Engineer: We start from a 70-residue minibinder against a Bet v I/Major latex protein domain-containing protein from Dovyalis caffra.

Target: MGLQQKNDQRVRAVAIVLYKAKEASTFLHCIASLSSEKAFRLTDVCGAIVQKIELVDGNKSWVDVVGSRKRIYITPSPGASENIKYEVQAVDNSNNKIVSKVLQGAMLQLYKNVVVTFEVTPASTAKWTIQYEKLDPSNKDPDVYTGLLGTVNNNVNTYIRYGGEV

Starting design: MEFRFGKNISVKKEGNVAKVIVESDDGDVLHRINVPVSDSMSDDEIREKVREAVREVLELMGYDRFLPQL

Structure prediction before any mutation:
């Protein structure tokens, strides 16, 4: 009999129903922080909570491919800042889905194996999912981070609905 | 003006901002917190304002293990 790791994996999710079903690829491009020539950038739409995104560890392209790494600088509350390094683990453009793993950040003081998924479901729902394991059972769930992702969803949806037209 | 709240929390006043760094035990920066201060505040007033601002962030983020340092 081999030892089996405890299955303490937890999930938190936040989702929004898109104003128009056809906006799924536009939403994905904004989340992916693609260049302004093609799509909205997350820092342009969510500047109150996302201050900067940079390519790191030799990454030269904003296009998400497996293994690409970025660092995001966020404001979880007024006056406070942190940054998170993450790596793309999977991309499924047919289902508007990106899976990323957190490699560095303050949340790794509370959690391990943190995986963040963005997807637009067939029901036209833009959904963020955080999978994680608590390093200590007494640690709080990552509701600050799911709250920030909910704000991202609201801002992107609002921008697509009202502000993305020139 | 420069001081600490225990091992993991350092504070340096730069102009009208008290700049706080919260670090892990390994020295990794976890959070930076900017606390507005004024020239009319005493050192004790600044310390207490910063203490309460840091407490709020630590409670929000769930860093209960650092709260005793305040």
């Amino acid at each position: 009999m081999g030892l089996q790791q405890k299955n303490d994996q937890r999930v938190r999710a936040v989702a929004i129903v898109l104003y128009k079903a056809k906006e799924a690829s536009t939403f994905l491009h904004c989340i992916a922080s693609l260049s302004s020539e093609k799509a909205f950038r997350l820092t342009d739409v969510c500047g109150a909570i996302v201050q900067k995104i940079e390519l790191v560890d030799g990454n030269k392209s904003w296009v998400d491919v497996v293994g690409s790494r970025k660092r995001i600088y966020i404001t979880p509350s007024p006056g406070a800042s942190e940054n998170i390094k993450y790596e793309v683990q999977a991309v499924d453009n047919s289902n508007n889905k990106i899976v990323s793993k957190v490699l560095q950040g303050a949340m790794l003081q509370l959690y391990k194996n943190v995986v963040v998924t963005f997807e637009v479901t067939p029901a036209s729902t833009a959904k963020w999912t955080i999978q994680y394991e608590k390093l200590d059972p007494s640690n709080k769930d990552p509701d600050v981070y799911t709250g920030l992702l909910g704000t991202v969803n609201n801002n992107v949806n609002t921008y697509i609905r009202y502000g993305g037209e020139v | 003006m420069e001081f600490r709240f225990g091992k993991n929390i350092s504070v340096k006043k730069e102009g009208n901002v008290a700049k706080v760094i919260v670090e892990s035990d390994d020295g990794d920066v976890l959070h930076r917190i900017n606390v507005p201060v004024s020239d009319s505040m005493s050192d004790d007033e600044i310390r207490e304002k910063v203490r309460e601002a840091v407490r709020e962030v630590l409670e929000l983020m769930g860093y209960d293990r650092f709260l005793p340092q305040l």

How does it sit?

Analyst: Every structure and binding outcome here is computed, not measured. The binder's fourth strand pairs with the target, R32 and N34 making backbone hydrogen bonds to target S81 and G79. On the binder's first helix, V57 meets target A80, L60 and M61 rest against target V144, and E59's backbone bonds to target K140. Binder L30 and Y63 lean on the target helix around A106.

Engineer: Claim: I33W+G62A binds better than the start. Agree or disagree?

Analyst: Disagree; predicted binding is far worse. Binder I33 grazes target G79 and A80, and G62 grazes target L110 and K140. The candidate has no reliable placement, so crowding by either larger residue is only a guess.

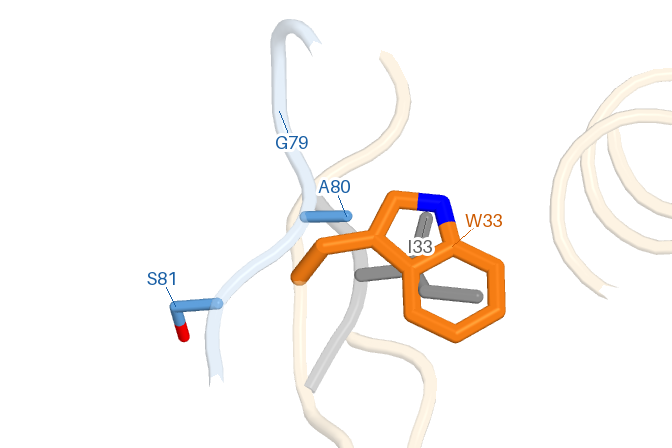
I33W overlaid on the earlier pose near target G79, A80 and S81, with the old side chain gray, the new orange and target residues blue. Only one of the repeated predictions is pictured each time, with dashes for its possible hydrogen bonds; some don't hold up in repeat predictions, and the text doesn't count them.

Engineer: Is S24D+R32E an improvement or a regression?

Analyst: A predicted regression. Binder position 24 still brushes target Q109, and 32 keeps its backbone bond to target S81. Those contacts don't explain it, though the added negative charge might.

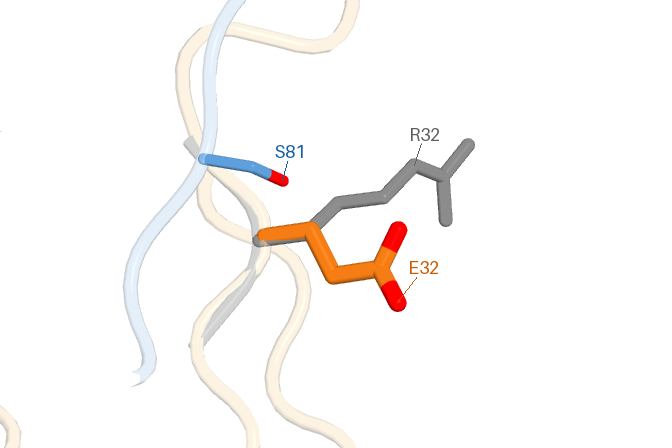
R32E beside target S81.

Engineer: Does S24E+N34D improve binding?

Analyst: No, the prediction is a large step backward. The binder's light touch from S24 to target Q109 and its bond from N34 to target G79 can't be followed, because the new pose is uncertain.

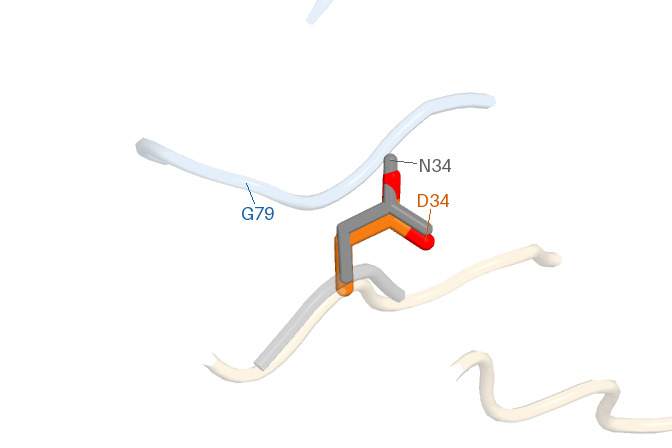
N34D overlaid on the earlier pose near target G79.

Engineer: Suppose I claim E23R+N34D is a better binder.

Analyst: I agree, it is predicted to bind better and becomes the working design. Binder position 23 has no lasting target contact either way, and D34 retains the backbone bond to target G79, so contacts don't explain the gain. N34D appears in the previous candidate too, suggesting that S24E hurts, E23R helps, or both.

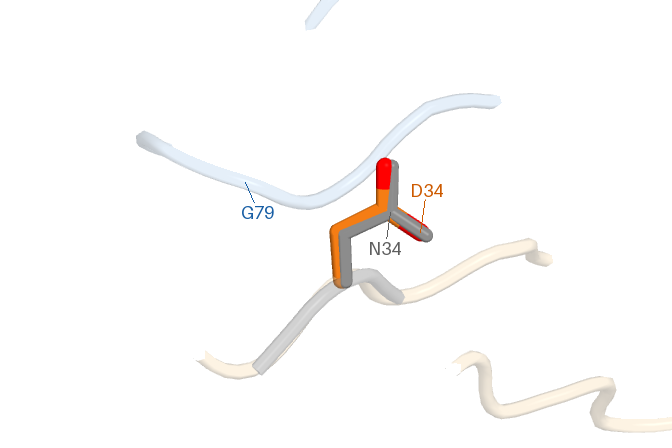
N34D beside target G79.

Engineer: Is D34G+D64I a gain or a loss against that working design?

Analyst: A large predicted loss, with no dependable pose. Binder D34 pairs with target G79, while D64 makes no steady contact. Glycine may loosen the pairing strand, but the isoleucine could also be responsible.

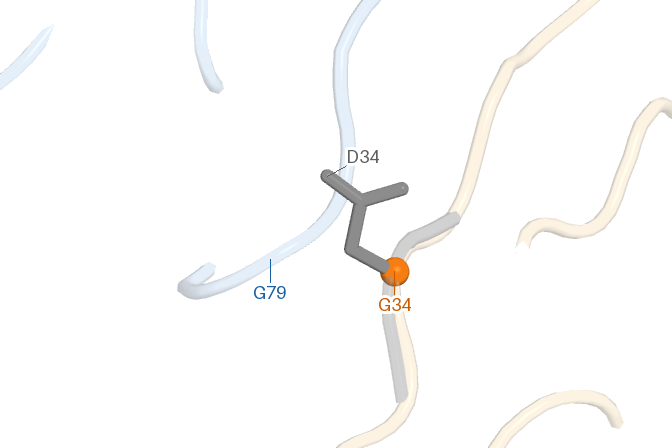
D34G overlaid on the earlier pose near target G79.

Engineer: Is I33T+R65Q an improvement?

Analyst: No, it is modelled as far worse, and its placement is unclear. In the working design, I33 only skims target G79 and A80, and R65 skims target Q109. Perhaps isoleucine supports the binder's own fold, though neither change is isolated.

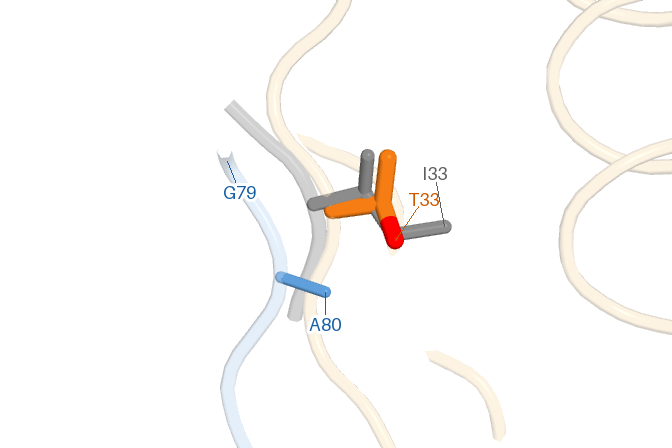
I33T near target G79 and A80.

Engineer: Claim: H31N+G62F binds better. Do you agree?

Analyst: No; expected binding is far worse. Binder position 31 trades contact with target E82 and A106 for a hydrogen bond to target S81's backbone, and F62 presses against target K140. Meanwhile binder E59 loses its bond to K140, and Y63 loses its bond to target A106 and contact with L110. The new ring may displace its neighbours.

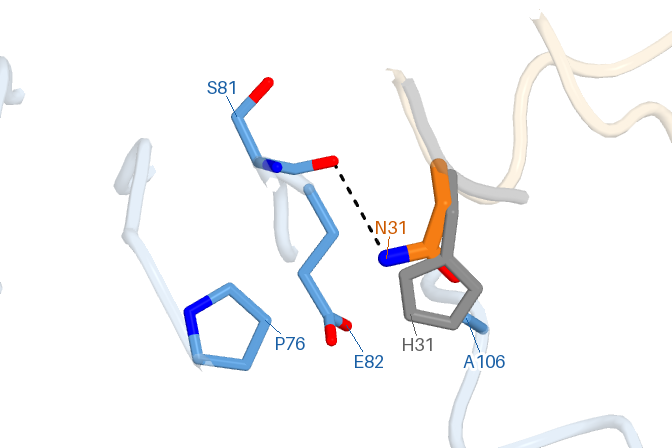
H31N among target P76, S81, E82 and A106.

Engineer: Which way does L30F+M61F move binding?

Analyst: Sharply down, in the prediction. Binder position 30 still meets target A106 and Q109, and 61 still meets target P76, V144 and Y145, but binder Y63 no longer rests against A106. Rigid rings may fit these spots less well than leucine and flexible methionine.

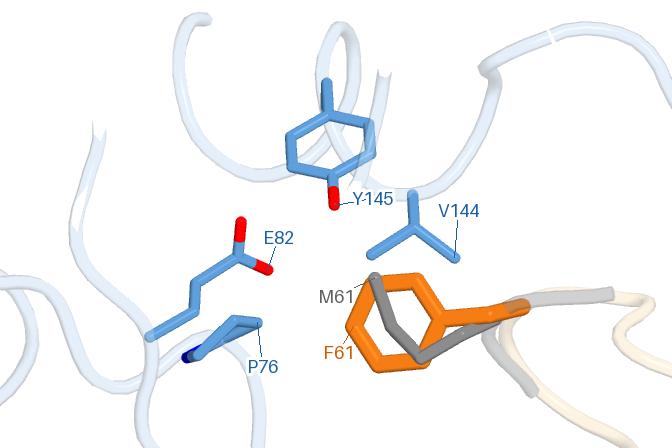
M61F among target P76, E82, V144 and Y145.

Engineer: Does D34E+L60Q improve on the working design?

Analyst: No, it's a predicted step backward. Binder position 34 keeps its bond to target G79. Where L60 sits snugly against target V144, glutamine only brushes V144 and S77, plausibly because a polar amide is a poor partner for valine.

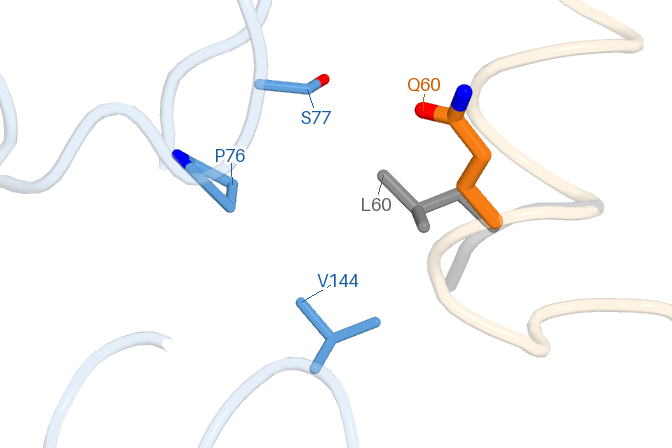
L60Q near target P76, S77 and V144.

Engineer: Say I claim L30S+R32E binds better.

Analyst: I disagree; it computes as far worse. Binder position 30 exchanges its packing against target A106 and Q109 for a hydrogen bond to Q109, while 32 stays paired with target S81. Binder H31 gains a bond to target E82 but leaves A106. The polar contacts apparently don't repay the lost burial, although R32E may contribute.

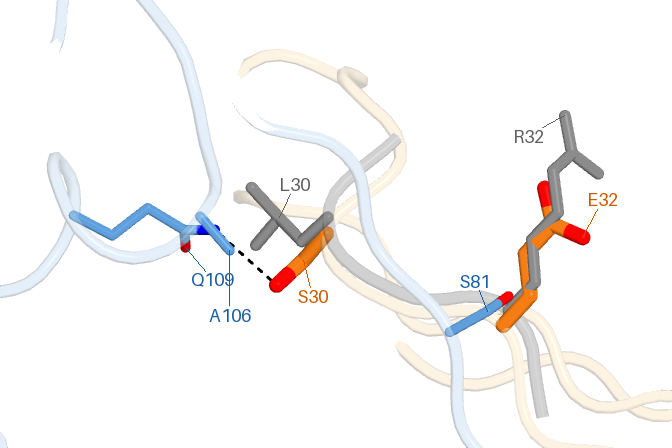
L30S+R32E near target S81, A106 and Q109.

Engineer: Is L30A+D64S an advance or a regression?

Analyst: A large predicted regression. Binder L30 lies against target A106 and Q109, whereas alanine scarcely reaches target A106 and E82. Binder position 64 has no stable contact before or after, making the lost leucine the likelier cause.

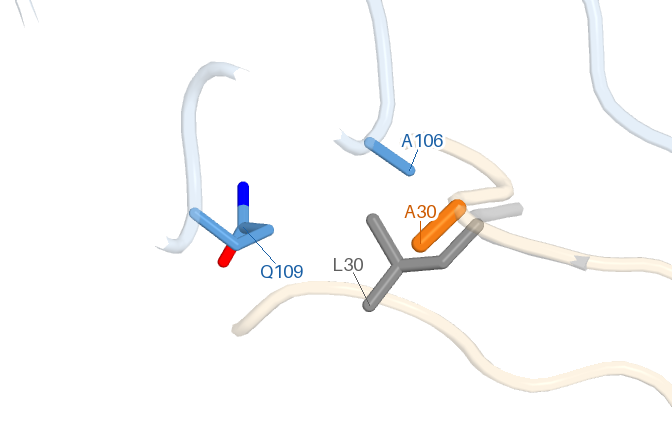
L30A near target A106 and Q109.

Engineer: Is S24E+E59D any better?

Analyst: No, modelled binding is far worse. Binder position 24 still grazes target Q109, and 59 keeps its backbone bond to target K140, so the contacts offer no explanation. Every candidate so far with an acid at 24 fares worse, though always alongside another change.

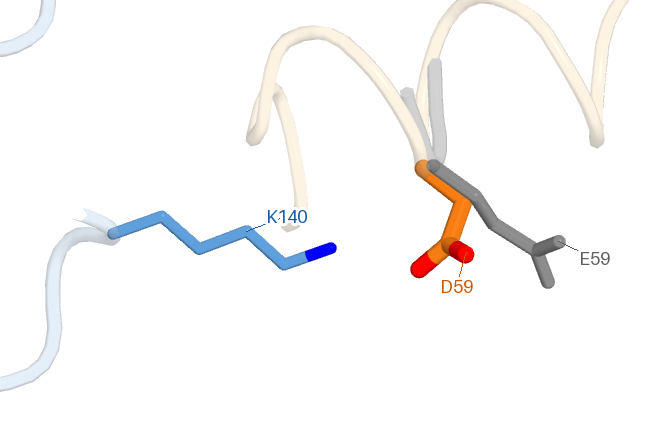
E59D beside target K140.

Engineer: Claim: H31M+Y63L is a better binder. Agree?

Analyst: Agreed, it is predicted to bind better and is carried forward as the working design. Binder M31 keeps histidine's contact with target E82 but not A106. Y63 touches target A106 and L110 and bonds to A106's backbone; leucine gives up A106 and nestles against target Q109 and L110. A compact nonpolar side chain may suit this helix surface, but the credit can't be divided.

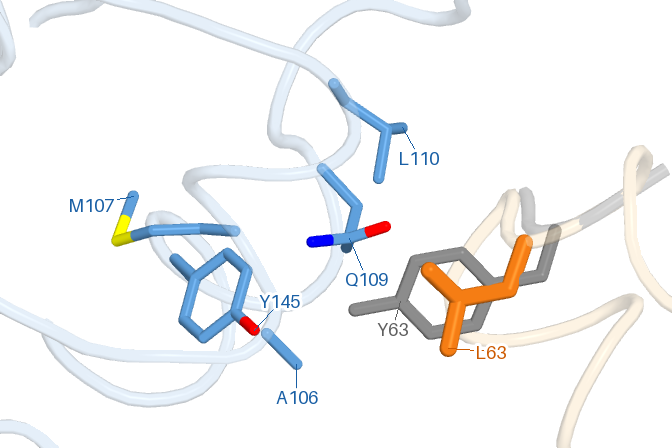
Y63L among target A106, M107, Q109, L110 and Y145.

Engineer: Against that, is L60W+M61H an improvement or a regression?

Analyst: A regression, as predicted here. Binder position 60 stays on target V144. Unlike methionine, H61 misses target V144 and Y145, keeping P76 and bonding to S77. Binder M31 also leaves target E82. A polar ring probably covers this hydrophobic patch poorly.

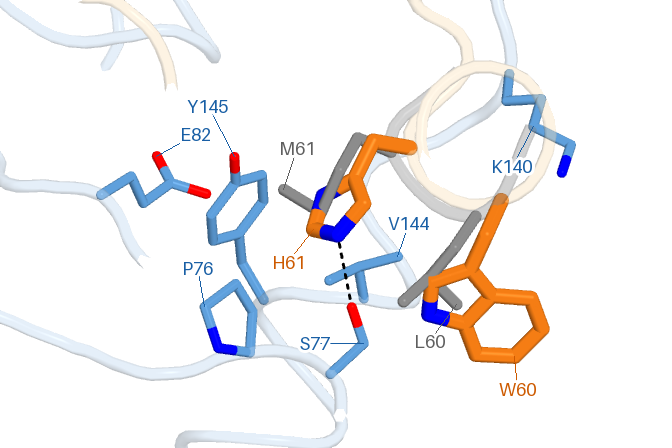
L60W+M61H among target P76, S77, E82, K140, V144 and Y145.

Engineer: Does M31K+D34N help?

Analyst: No, expected binding falls steeply, and no trustworthy pose emerges. Binder M31 lies against target E82, and D34 pairs with target G79. Lysine might seem a natural partner for that glutamate, but nothing here supports a salt bridge, and restoring N34 may also cost something.

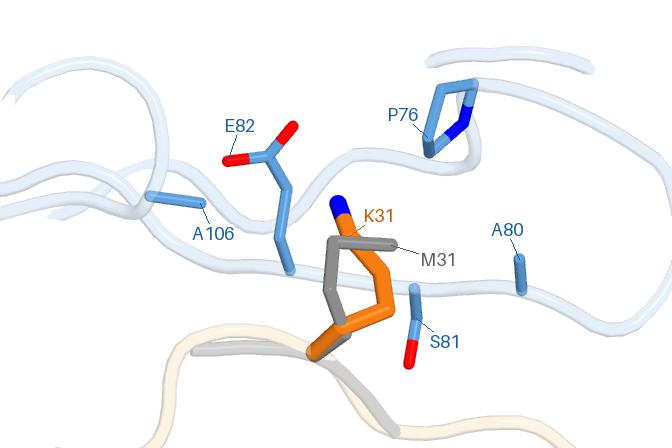
M31K overlaid on the earlier pose near target P76, A80, S81, E82 and A106.

Engineer: My claim is that R32W+L60Y binds better.

Analyst: I disagree; predicted binding is about equal, so the working design stays. Binder W32 keeps the backbone bond and adds packing against target S81, E82 and N83. Binder position 60 now reaches target S77 as well as V144, but M31 loses target E82. The added contact brings no evident net benefit.

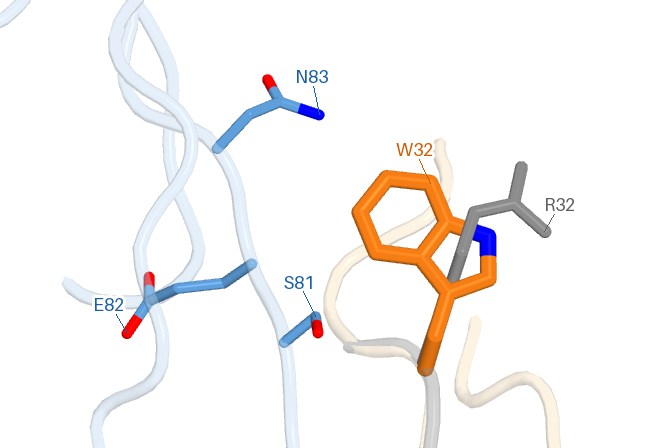
R32W along target S81, E82 and N83.

Engineer: Is M31S+G62Y a gain or a loss?

Analyst: A large computed loss. Binder position 31 swaps target E82 for a bond to target S81's backbone. Where G62 merely skims target L110, tyrosine presses on L110, K140 and V144. Binder L60 gains target P76 and S77, M61 shifts from target P76 and V144 to E82, and E59 loses its bond to target K140. As with F62, bulk seems to dislodge the helix end, though both candidates also put a small polar residue at 31.

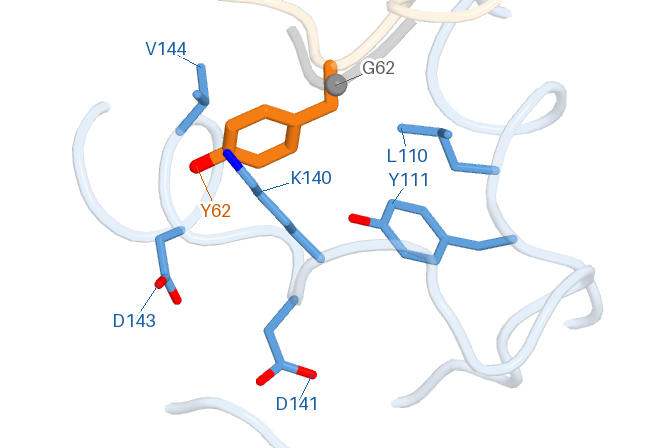
G62Y among target L110, Y111, K140, D141, D143 and V144.

Engineer: Is D34E+E59L an improvement?

Analyst: No, it's predicted to be on par and isn't kept. Binder positions 34 and 59 still bond to target G79 and K140 through their backbones, which may explain the tolerance. That also points toward L60Q as the trouble in D34E+L60Q.

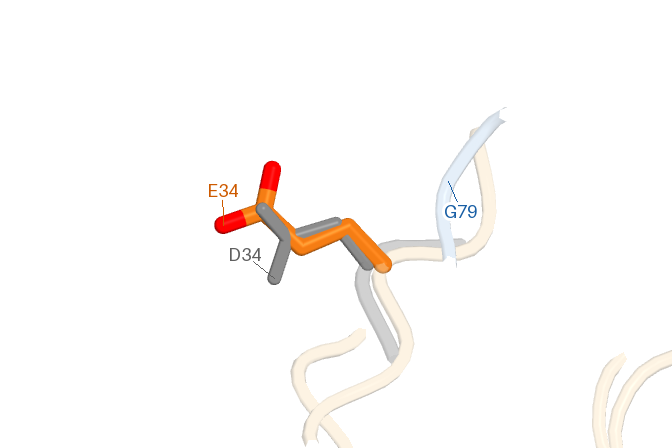
D34E beside target G79.

Engineer: Which design comes out best overall?

Analyst: The one carrying E23R+H31M+N34D+Y63L. It is predicted to bind far better than the start, with a confidently modelled interface.

Final design: MEFRFGKNISVKKEGNVAKVIVRSDDGDVLMRIDVPVSDSMSDDEIREKVREAVREVLELMGLDRFLPQL

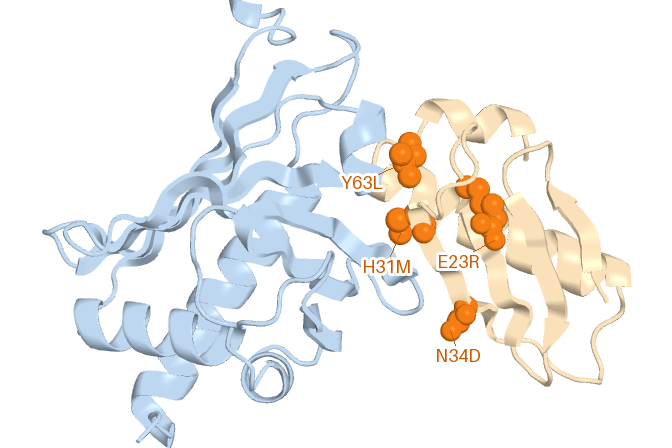
The final complex, target pale blue and binder pale orange, with side chains that differ from the start as orange spheres.

Engineer: So what does this target want from a binder?

Analyst: The predictions favor a strand paired with target G79 and S81, flanked by medium-sized nonpolar side chains. On the binder, that means L30 against target A106 and Q109, M31 against E82, V57 against A80, L60 against V144, M61 across P76, V144 and Y145, and L63 against Q109 and L110. Binder positions 32, 34 and 59 bond through the backbone and allow some variety, with an acid at 34 and R23 present in the best design.

They favor keeping binder I33 and G62, and avoiding acids at 24, shrinking 30, rings at 61 or 62, and trading nonpolar packing for polar contacts at 30, 31, 60 or 61. Since every change comes paired with another, these preferences remain inferences.